# Fitting a nanobody to a lipocalin-like domain

This site mixes leucines and aromatic rings with acidic and basic side chains, spread over β-strands and neighboring loops. The chemical problem is to cover the greasy surface without leaving polar groups stripped of water and short of partners. The target is a lipocalin-like domain-containing protein from Opitutaceae, and the binder is a nanobody. All structures and outcomes here are computed, with each verdict resting on a modelled interface and none on an experiment.

Target sequence: MNEFGRQLQGTWALVRAELGGQPMPPEAAARVEIQFDAQGGYCVRFAGEITDAGRFTLTACAEGCDSPLQIALWGEIGTNTQRKLPGIVQLRGDRLRLCLALEGDAAPSEFSSKAGTAHYLVTYRRGTH

Starting nanobody: QVQLVESGGGLVQPGGSLRLSCAASGFTFIWYAMNWYRQVPGQGLEWVTSISTTGRPTYADSVKGRFTVSRDNPKSTVSLQMNSLKPEDTGVYYCMARLFGSLTIKHWGQGTQVTVSS

Predicted starting complex, target first:
Amino acid sequence: MNEFGRQLQGTWALVRAELGGQPMPPEAAARVEIQFDAQGGYCVRFAGEITDAGRFTLTACAEGCDSPLQIALWGEIGTNTQRKLPGIVQLRGDRLRLCLALEGDAAPSEFSSKAGTAHYLVTYRRGTH
Amino acid sequence: QVQLVESGGGLVQPGGSLRLSCAASGFTFIWYAMNWYRQVPGQGLEWVTSISTTGRPTYADSVKGRFTVSRDNPKSTVSLQMNSLKPEDTGVYYCMARLFGSLTIKHWGQGTQVTVSS
Repeated sequence: MNEFGRQLQGTWALVRAELGGQPMPPEAAARVEIQFDAQGGYCVRFAGEITDAGRFTLTACAEGCDSPLQIALWGEIGTNTQRKLPGIVQLRGDRLRLCLALEGDAAPSEFSSKAGTAHYLVTYRRGTH
Repeated sequence: QVQLVESGGGLVQPGGSLRLSCAASGFTFIWYAMNWYRQVPGQGLEWVTSISTTGRPTYADSVKGRFTVSRDNPKSTVSLQMNSLKPEDTGVYYCMARLFGSLTIKHWGQGTQVTVSS
């Protein structure tokens, strides 16, 4: 587990999300958390119930590349069971940004959820518990 | 006001086809997976098919190969093409929207009757 992986550990509360350029309904946003553990596991909860869980991997961009750090979620439980979701990740202080491609094998190249794409862009704040 | 309004049901002979439609309003459609259920006489509510927020379909074994679900996000509609209909497909078909990532936020339509009979 590299230094970024150590900084990623813990529980993160959703601040905002977009799917295909549309913001997450506000009545749902406050209910979402993601947790990353030291064993390479992730767990997503909605109102305390697990909706998605599995493993994650981190991959640095090749030399000479300015692309963001890549993350892949490998679903084992819930809505993404047996699926790989490629993505990019960025941590700035207590804020974590994650952009996942919900379809296809290529990670997004930027933190964007443009209309017509299957990109899921989410911003979390580190949990206080 | 959230609404899901099904249409396209009717009476059809065995082997025939129908196309159901569900028009949604009052919520952000792209954030919802869309589902079709049916109430079969003398039985409970049965899941028929789902289509994810990104258009990935899944089907119950009893309808796979005969039914096709699709969604049109700009028009906020989901459709169910039903081919090779059998008397066992008779029932009231309901559209259901479930928020991406939620187990509890759901909206139901009022249903449309499909009758497959000679």

Numbering runs sequentially along each chain, not by an antibody scheme. Each mutant is built on and compared with the reference, meaning the best design so far.

## 1. Thr54→Asp

Thr54, in the binder's CDR2, rests against target Leu102, Glu103 and Ala118 and hydrogen bonds to Glu103. The aspartate mutant is a far poorer predicted binder and is dropped. It has no reliable modelled placement, so there are no new contacts to read, but a carboxylate beside Glu103 would plausibly be repelled.

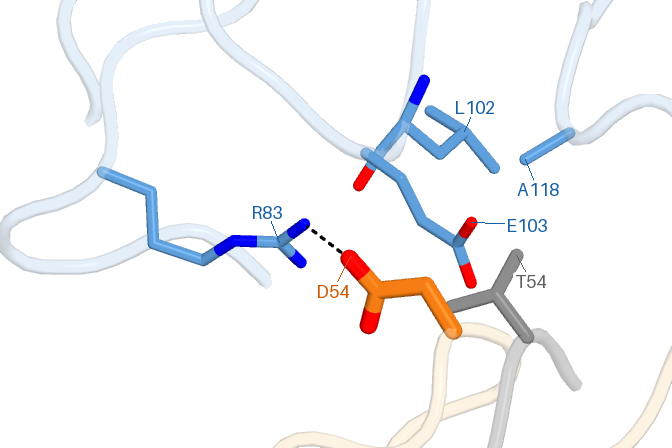
Thr54→Asp near target Arg83, Leu102, Glu103 and Ala118, with the old side chain gray, the new one orange and target residues blue. Dashes in these pictures mark polar contacts in a single prediction; the description keeps to bonds found in a majority of the models.

## 2. Thr54→Asn

The same threonine, with its hydrogen bond to target Glu103, now becomes an amide. Predicted affinity is essentially unchanged, and the reference keeps Thr54. Asparagine touches the same neighbors but bonds to the backbone of target Leu102 instead. It is nearly aspartate's shape, which suggests that charge was the trouble in mutant 1.

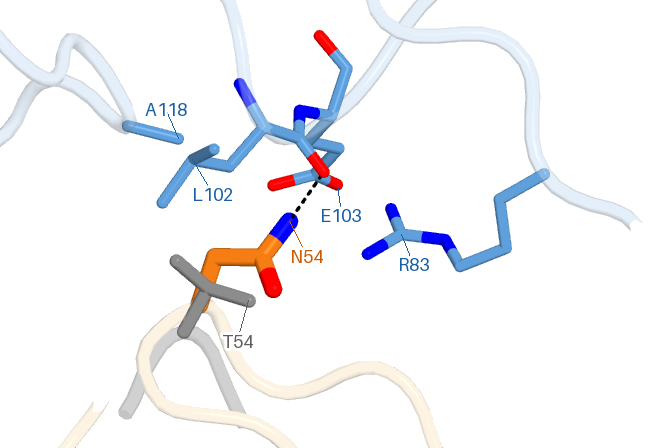
Thr54→Asn with target Arg83, Leu102, Glu103 and Ala118.

## 3. Leu103→Tyr

In CDR3, the binder's Leu103 leans on target Thr51. With tyrosine here, the nanobody is predicted to bind more tightly, and this becomes the reference. The partner is still Thr51, so the contacts do not explain the gain. A broad ring with a polar tip may simply suit a threonine neighbor better.

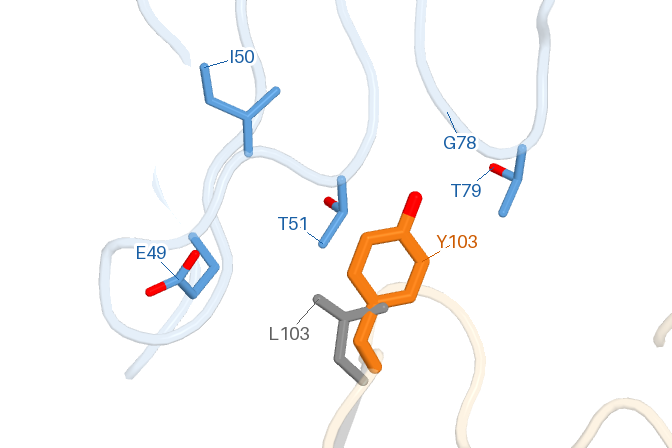
Leu103→Tyr with target Glu49, Ile50, Thr51, Gly78 and Thr79.

## 4. Gly101→Thr

Gly101 of CDR3 only grazes target Phe46 and Thr51. The swap is computed to be neutral, so glycine stays. Threonine brushes those residues and target Ala28, Val32 and Tyr120 without settling against any. Elsewhere the changes seem to cancel: binder Tyr32 gains a hydrogen bond to target Glu27, for example, while binder Phe100 leaves target Leu102.

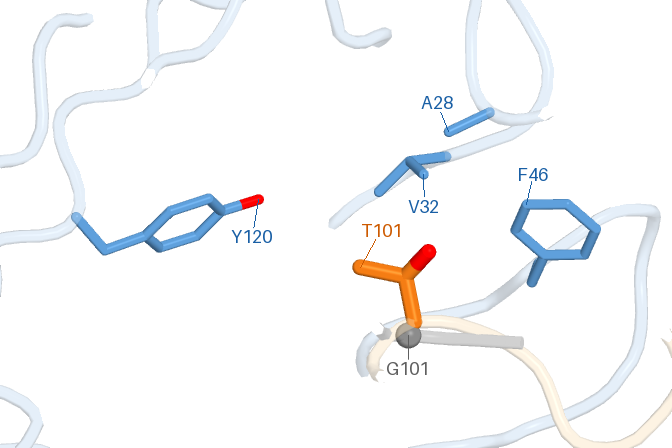
Gly101→Thr with target Ala28, Val32, Phe46 and Tyr120.

## 5. Thr54→Leu

This swap replaces the binder's hydrogen bond donor to target Glu103 with pure hydrocarbon. Predicted affinity is much lower, and the reference stands. Leucine still meets target Leu102 and Ala118 but loses Glu103 entirely, and binder Trp31 slips off target Gln22. Taken with aspartate and asparagine, this suggests that position 54 needs a small, uncharged group able to hydrogen bond.

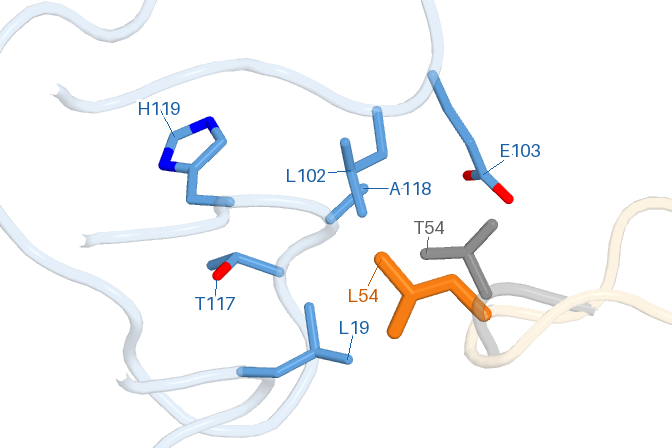
Thr54→Leu with target Leu19, Leu102, Glu103, Thr117, Ala118 and His119.

## 6. Phe100→Arg

The binder's Phe100 lies against target Leu102 and Tyr120. The arginine mutant is a better predicted binder and takes over as the reference. Arginine gives up Tyr120 but keeps Leu102, reaches target Thr79 and hydrogen bonds to target Asn80. The backbone of binder Gly101 also gains a bond to target Thr51. The long side chain probably preserves some greasy contact while carrying its polar end to a partner.

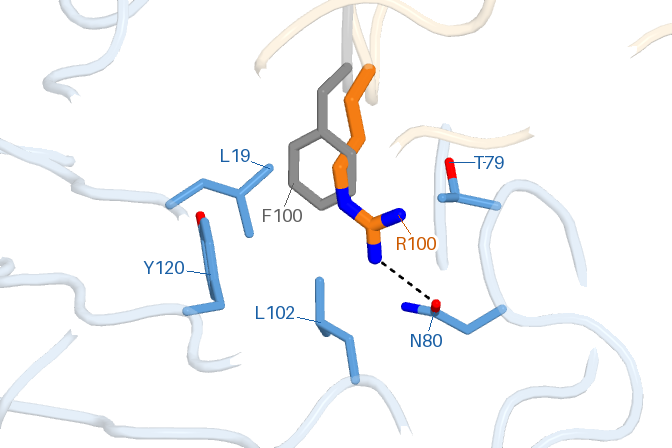
Phe100→Arg with target Leu19, Thr79, Asn80, Leu102 and Tyr120.

## 7. Trp31→Val, Leu99→Ile, Tyr103→Phe and Ile105→Ser

Trp31 of CDR1 spreads over target Ala17 to Leu19, Gln22 to Pro25 and Tyr120, and bonds to the backbone of Gln22 and Pro23. In CDR3, Leu99 touches target Pro25, Tyr103 touches target Thr51, and Ile105 touches target Phe46.

Together the swaps are computed to be highly unfavorable, and none is kept. No dependable complex emerges. Shrinking the tryptophan is a natural suspect, but simultaneous changes cannot assign the blame.

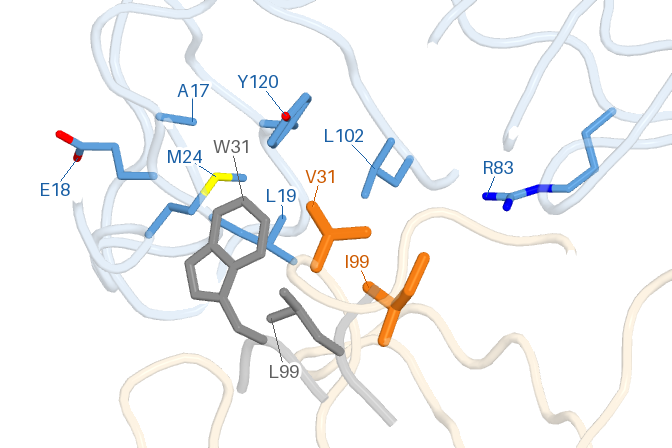
Trp31→Val and Leu99→Ile with target Ala17, Glu18, Leu19, Met24, Arg83, Leu102 and Tyr120.

## 8. Arg56→Lys

Arg56 of CDR2 forms a salt bridge with target Glu103, though it also lies against the like-charged target Arg83. The lysine mutant is predicted to bind more weakly and is set aside. Lysine clears Arg83 but makes only glancing contact with Glu103. In this setting, the lost salt bridge apparently outweighs any relief from repulsion.

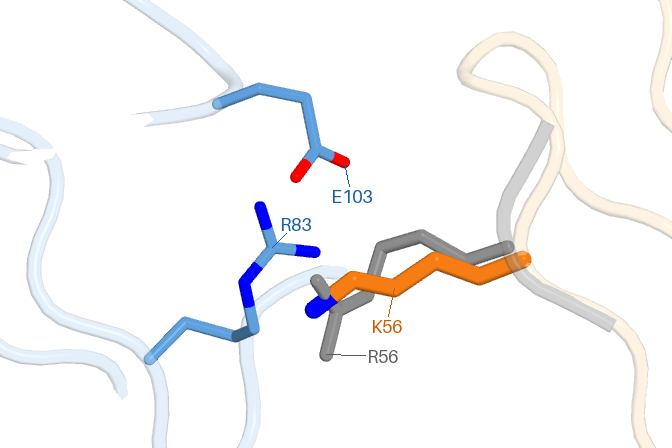
Arg56→Lys with target Arg83 and Glu103.

## 9. Arg56→Lys, Arg100→Ile, Gly101→Tyr and Ser102→Pro

In the reference, Arg56 pairs with target Glu103, and Arg100 contacts target Thr79, Asn80 and Leu102. Gly101 bonds through its backbone to target Thr51, and Ser102 sits against target Phe46. Predicted affinity is higher for the combination, and all four swaps enter the reference.

The nanobody settles into a different position. Tyr101 lies among target Asp52, Leu85, Leu100, Leu102 and Tyr120 and hydrogen bonds to Asp52. Pro102 meets target Met24, Val32 and Tyr120, and its backbone now bonds to Thr51. Ile100 retains only Leu102.

Lys56 again scarcely reaches target Glu103, but binder Ser52 and the backbone of binder Thr53 gain hydrogen bonds to it, perhaps compensating. Binder Ile30 picks up target Gly20, while Trp31 loses target Pro25 and its bond to Pro23. The gain belongs to the set, and no single swap can be credited from this mutant.

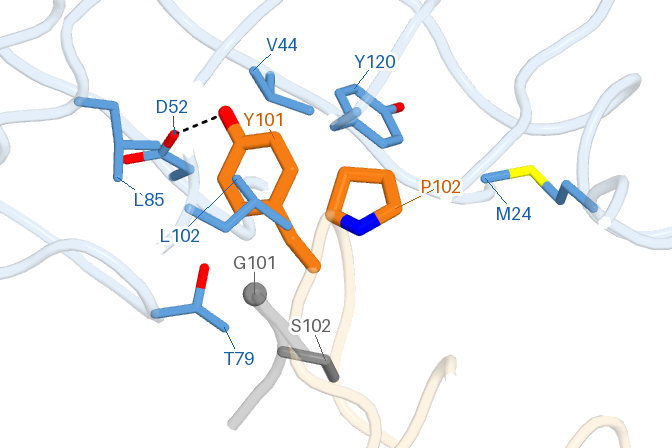
Gly101→Tyr and Ser102→Pro with target Met24, Val44, Asp52, Thr79, Leu85, Leu102 and Tyr120, the old binder overlaid on the new pose.

## 10. Tyr103→Phe

The binder's Tyr103 now contacts target Ala28, Phe46 and Thr51. Removing its hydroxyl gives a poorer predicted binder, so tyrosine stays. Phenylalanine trades Thr51 for target Val32, and the backbones of binder Thr53 and Thr54 lose their bonds to target Glu103. The hydroxyl has no modelled hydrogen bond, so its role is uncertain. Since tyrosine also outdoes leucine, its polar tip may help position the ring.

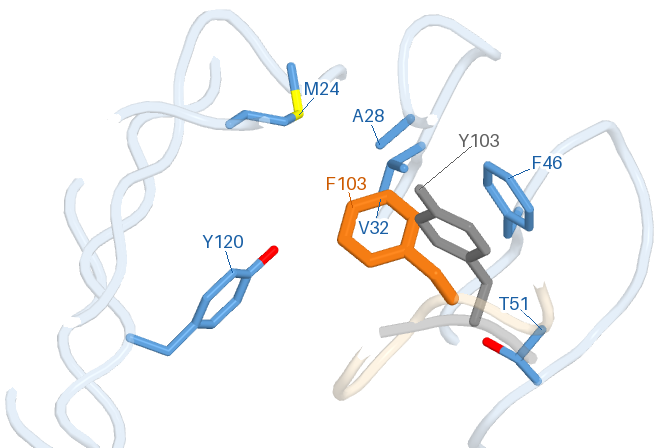
Tyr103→Phe with target Met24, Ala28, Val32, Phe46, Thr51 and Tyr120.

## 11. Tyr101→Phe

The binder's Tyr101 bonds to target Asp52 while lying against target Leu85, Leu100, Leu102 and Tyr120. This swap is computed to be strongly unfavorable and is discarded. Phenylalanine keeps only Tyr120, and the CDR2 backbone bonds to target Glu103 disappear. Binder Trp31 recovers its contacts with target Pro23 and Pro25, evidently to little benefit. The hydroxyl seems to anchor the ring among the leucines by tying it to Asp52.

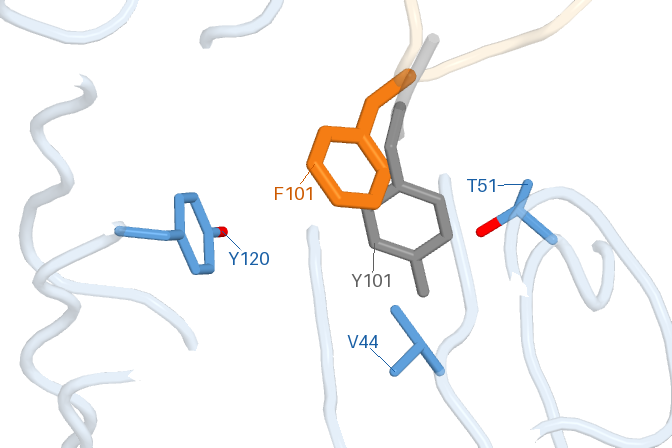
Tyr101→Phe with target Val44, Thr51 and Tyr120, the old binder overlaid on the new pose.

## 12. Tyr101→His

Here a smaller, polar ring replaces the tyrosine that spans the target's leucines to reach Asp52. The mutant is predicted to bind far more weakly, leaving the reference unchanged. Histidine touches target Leu102 and Tyr120 and hydrogen bonds to target Asn80, but misses Asp52, Leu85 and Leu100. Polarity alone appears insufficient, probably because histidine lacks tyrosine's reach.

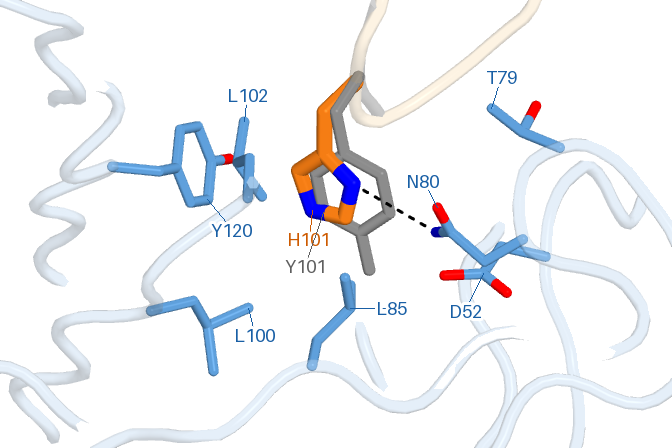
Tyr101→His with target Asp52, Thr79, Asn80, Leu85, Leu100, Leu102 and Tyr120.

## 13. Pro102→Ser

The binder's Pro102 nestles against target Met24, Val32 and Tyr120, with a backbone bond to target Thr51. Restoring the original serine makes predicted affinity much lower, so proline remains. The nanobody moves, serine touches only target Phe46, and binder Ser52 and Thr53 lose their bonds to target Glu103. Proline likely supplies both a compact greasy surface and a backbone restraint that shapes CDR3.

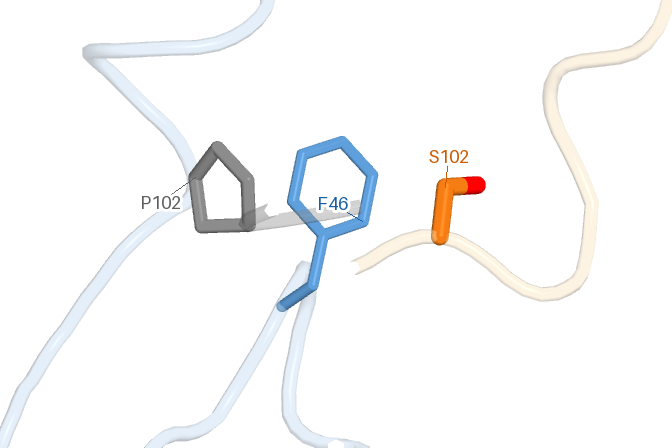
Pro102→Ser with target Phe46, the old binder overlaid on the new pose.

## 14. Trp31→Ile

The binder's Trp31 covers target Ala17 to Leu19, Gln22 to Met24 and Tyr120, and bonds to the Gln22 backbone. Isoleucine makes a much poorer predicted binder and is not retained. As with the valine-containing mutant 7, the complex cannot be modelled with confidence. A branched aliphatic group presumably replaces neither the indole's broad face nor its hydrogen bond donor.

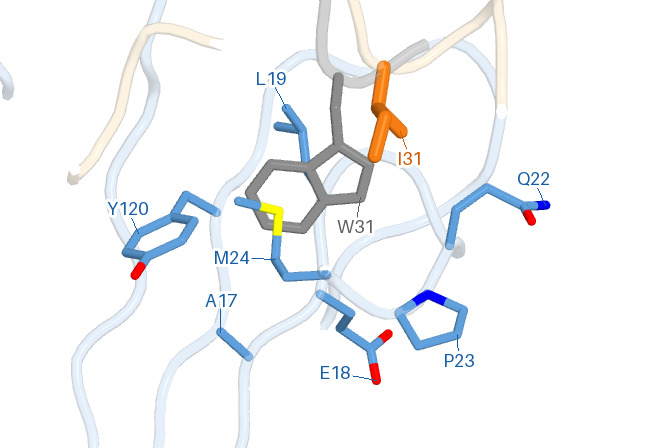
Trp31→Ile with target Ala17, Glu18, Leu19, Gln22, Pro23, Met24 and Tyr120.

## 15. Tyr101→Ile

This swap puts an aliphatic side chain where the binder's tyrosine meets the target's leucines, Tyr120 and Asp52. Predicted affinity is far lower, and Tyr101 stays. Like phenylalanine, isoleucine holds only Tyr120, and the CDR2 backbone lets go of target Glu103. Across the variants here, the position seems to reward length, a ring and a terminal donor together.

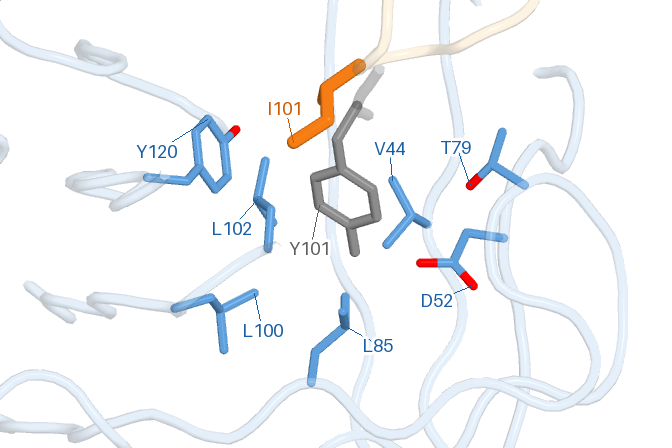
Tyr101→Ile with target Val44, Asp52, Thr79, Leu85, Leu100, Leu102 and Tyr120.

## 16. Pro102→Ile

Isoleucine now replaces the binder proline that contacts target Met24, Val32, Tyr120 and Thr51. The swap is computed to be very unfavorable and is dropped. Isoleucine keeps Met24 and finds target Phe46, but the other contacts go, including the backbone bond to Thr51. CDR2 again loses its backbone bonds to target Glu103. Since neither serine nor isoleucine substitutes, proline's ring geometry probably matters more than greasiness alone.

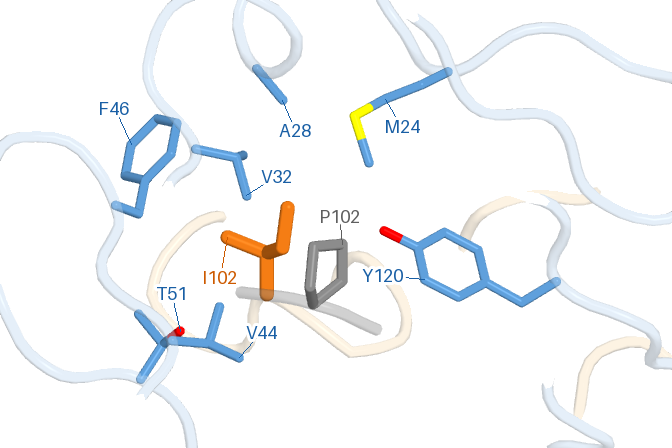
Pro102→Ile with target Met24, Ala28, Val32, Val44, Phe46, Thr51 and Tyr120.

## 17. Ser52→Pro

Ser52 of CDR2 hydrogen bonds to target Glu103. With proline, the nanobody is predicted to bind more weakly, and the reference keeps serine. Proline touches Glu103 but cannot donate a hydrogen bond. The backbone of binder Gly55 gains one to that glutamate, while binder Thr54 no longer rests against it. The rearrangement apparently falls short of replacing the serine hydroxyl.

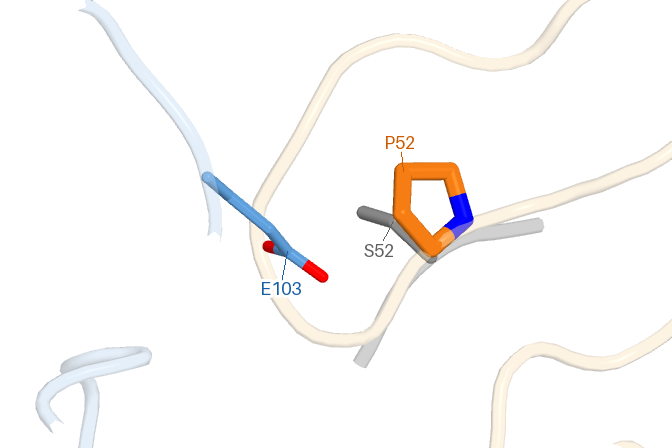
Ser52→Pro with target Glu103.

## The resulting design and what the target wants

The best design is mutant 9, which differs from the start by Arg56→Lys, Phe100→Ile, Gly101→Tyr, Ser102→Pro and Leu103→Tyr. It is a far better predicted binder than the starting nanobody, and its interface is modelled with confidence.

Final nanobody: QVQLVESGGGLVQPGGSLRLSCAASGFTFIWYAMNWYRQVPGQGLEWVTSISTTGKPTYADSVKGRFTVSRDNPKSTVSLQMNSLKPEDTGVYYCMARLIYPYTIKHWGQGTQVTVSS

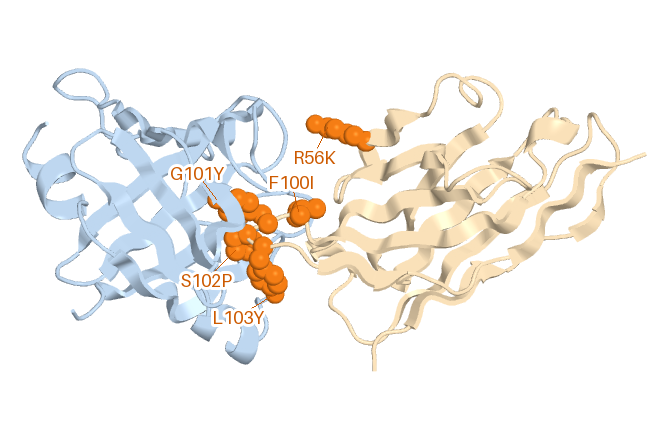
The whole final complex, with the target pale blue, the binder pale orange and side chains that differ from the start as orange spheres.

The predictions favor an interface carried by all three binder loops. In CDR1, they favor tryptophan at 31, covering the target around Leu19 and Met24 and bonding to the Gln22 backbone. In CDR2, they favor small, neutral donors around target Glu103: serine at 52 and threonine at 54, where asparagine does as well in the starting design.

In CDR3, they favor tyrosine at 101 to reach past the target's leucines to Asp52, proline at 102 against target Met24, Val32 and Tyr120, and tyrosine at 103 beside target Phe46 and Thr51. Ile100 and Lys56 are less certain, since they arrive in a group and lysine alone lowers predicted affinity.

The predictions argue against an acidic or greasy residue at binder position 54, proline at 52, a small aliphatic group at 31, and serine or isoleucine in place of Pro102. They also argue against removing the hydroxyl from either CDR3 tyrosine, above all Tyr101, where covering greasy surface and satisfying a target carboxylate appear to go together.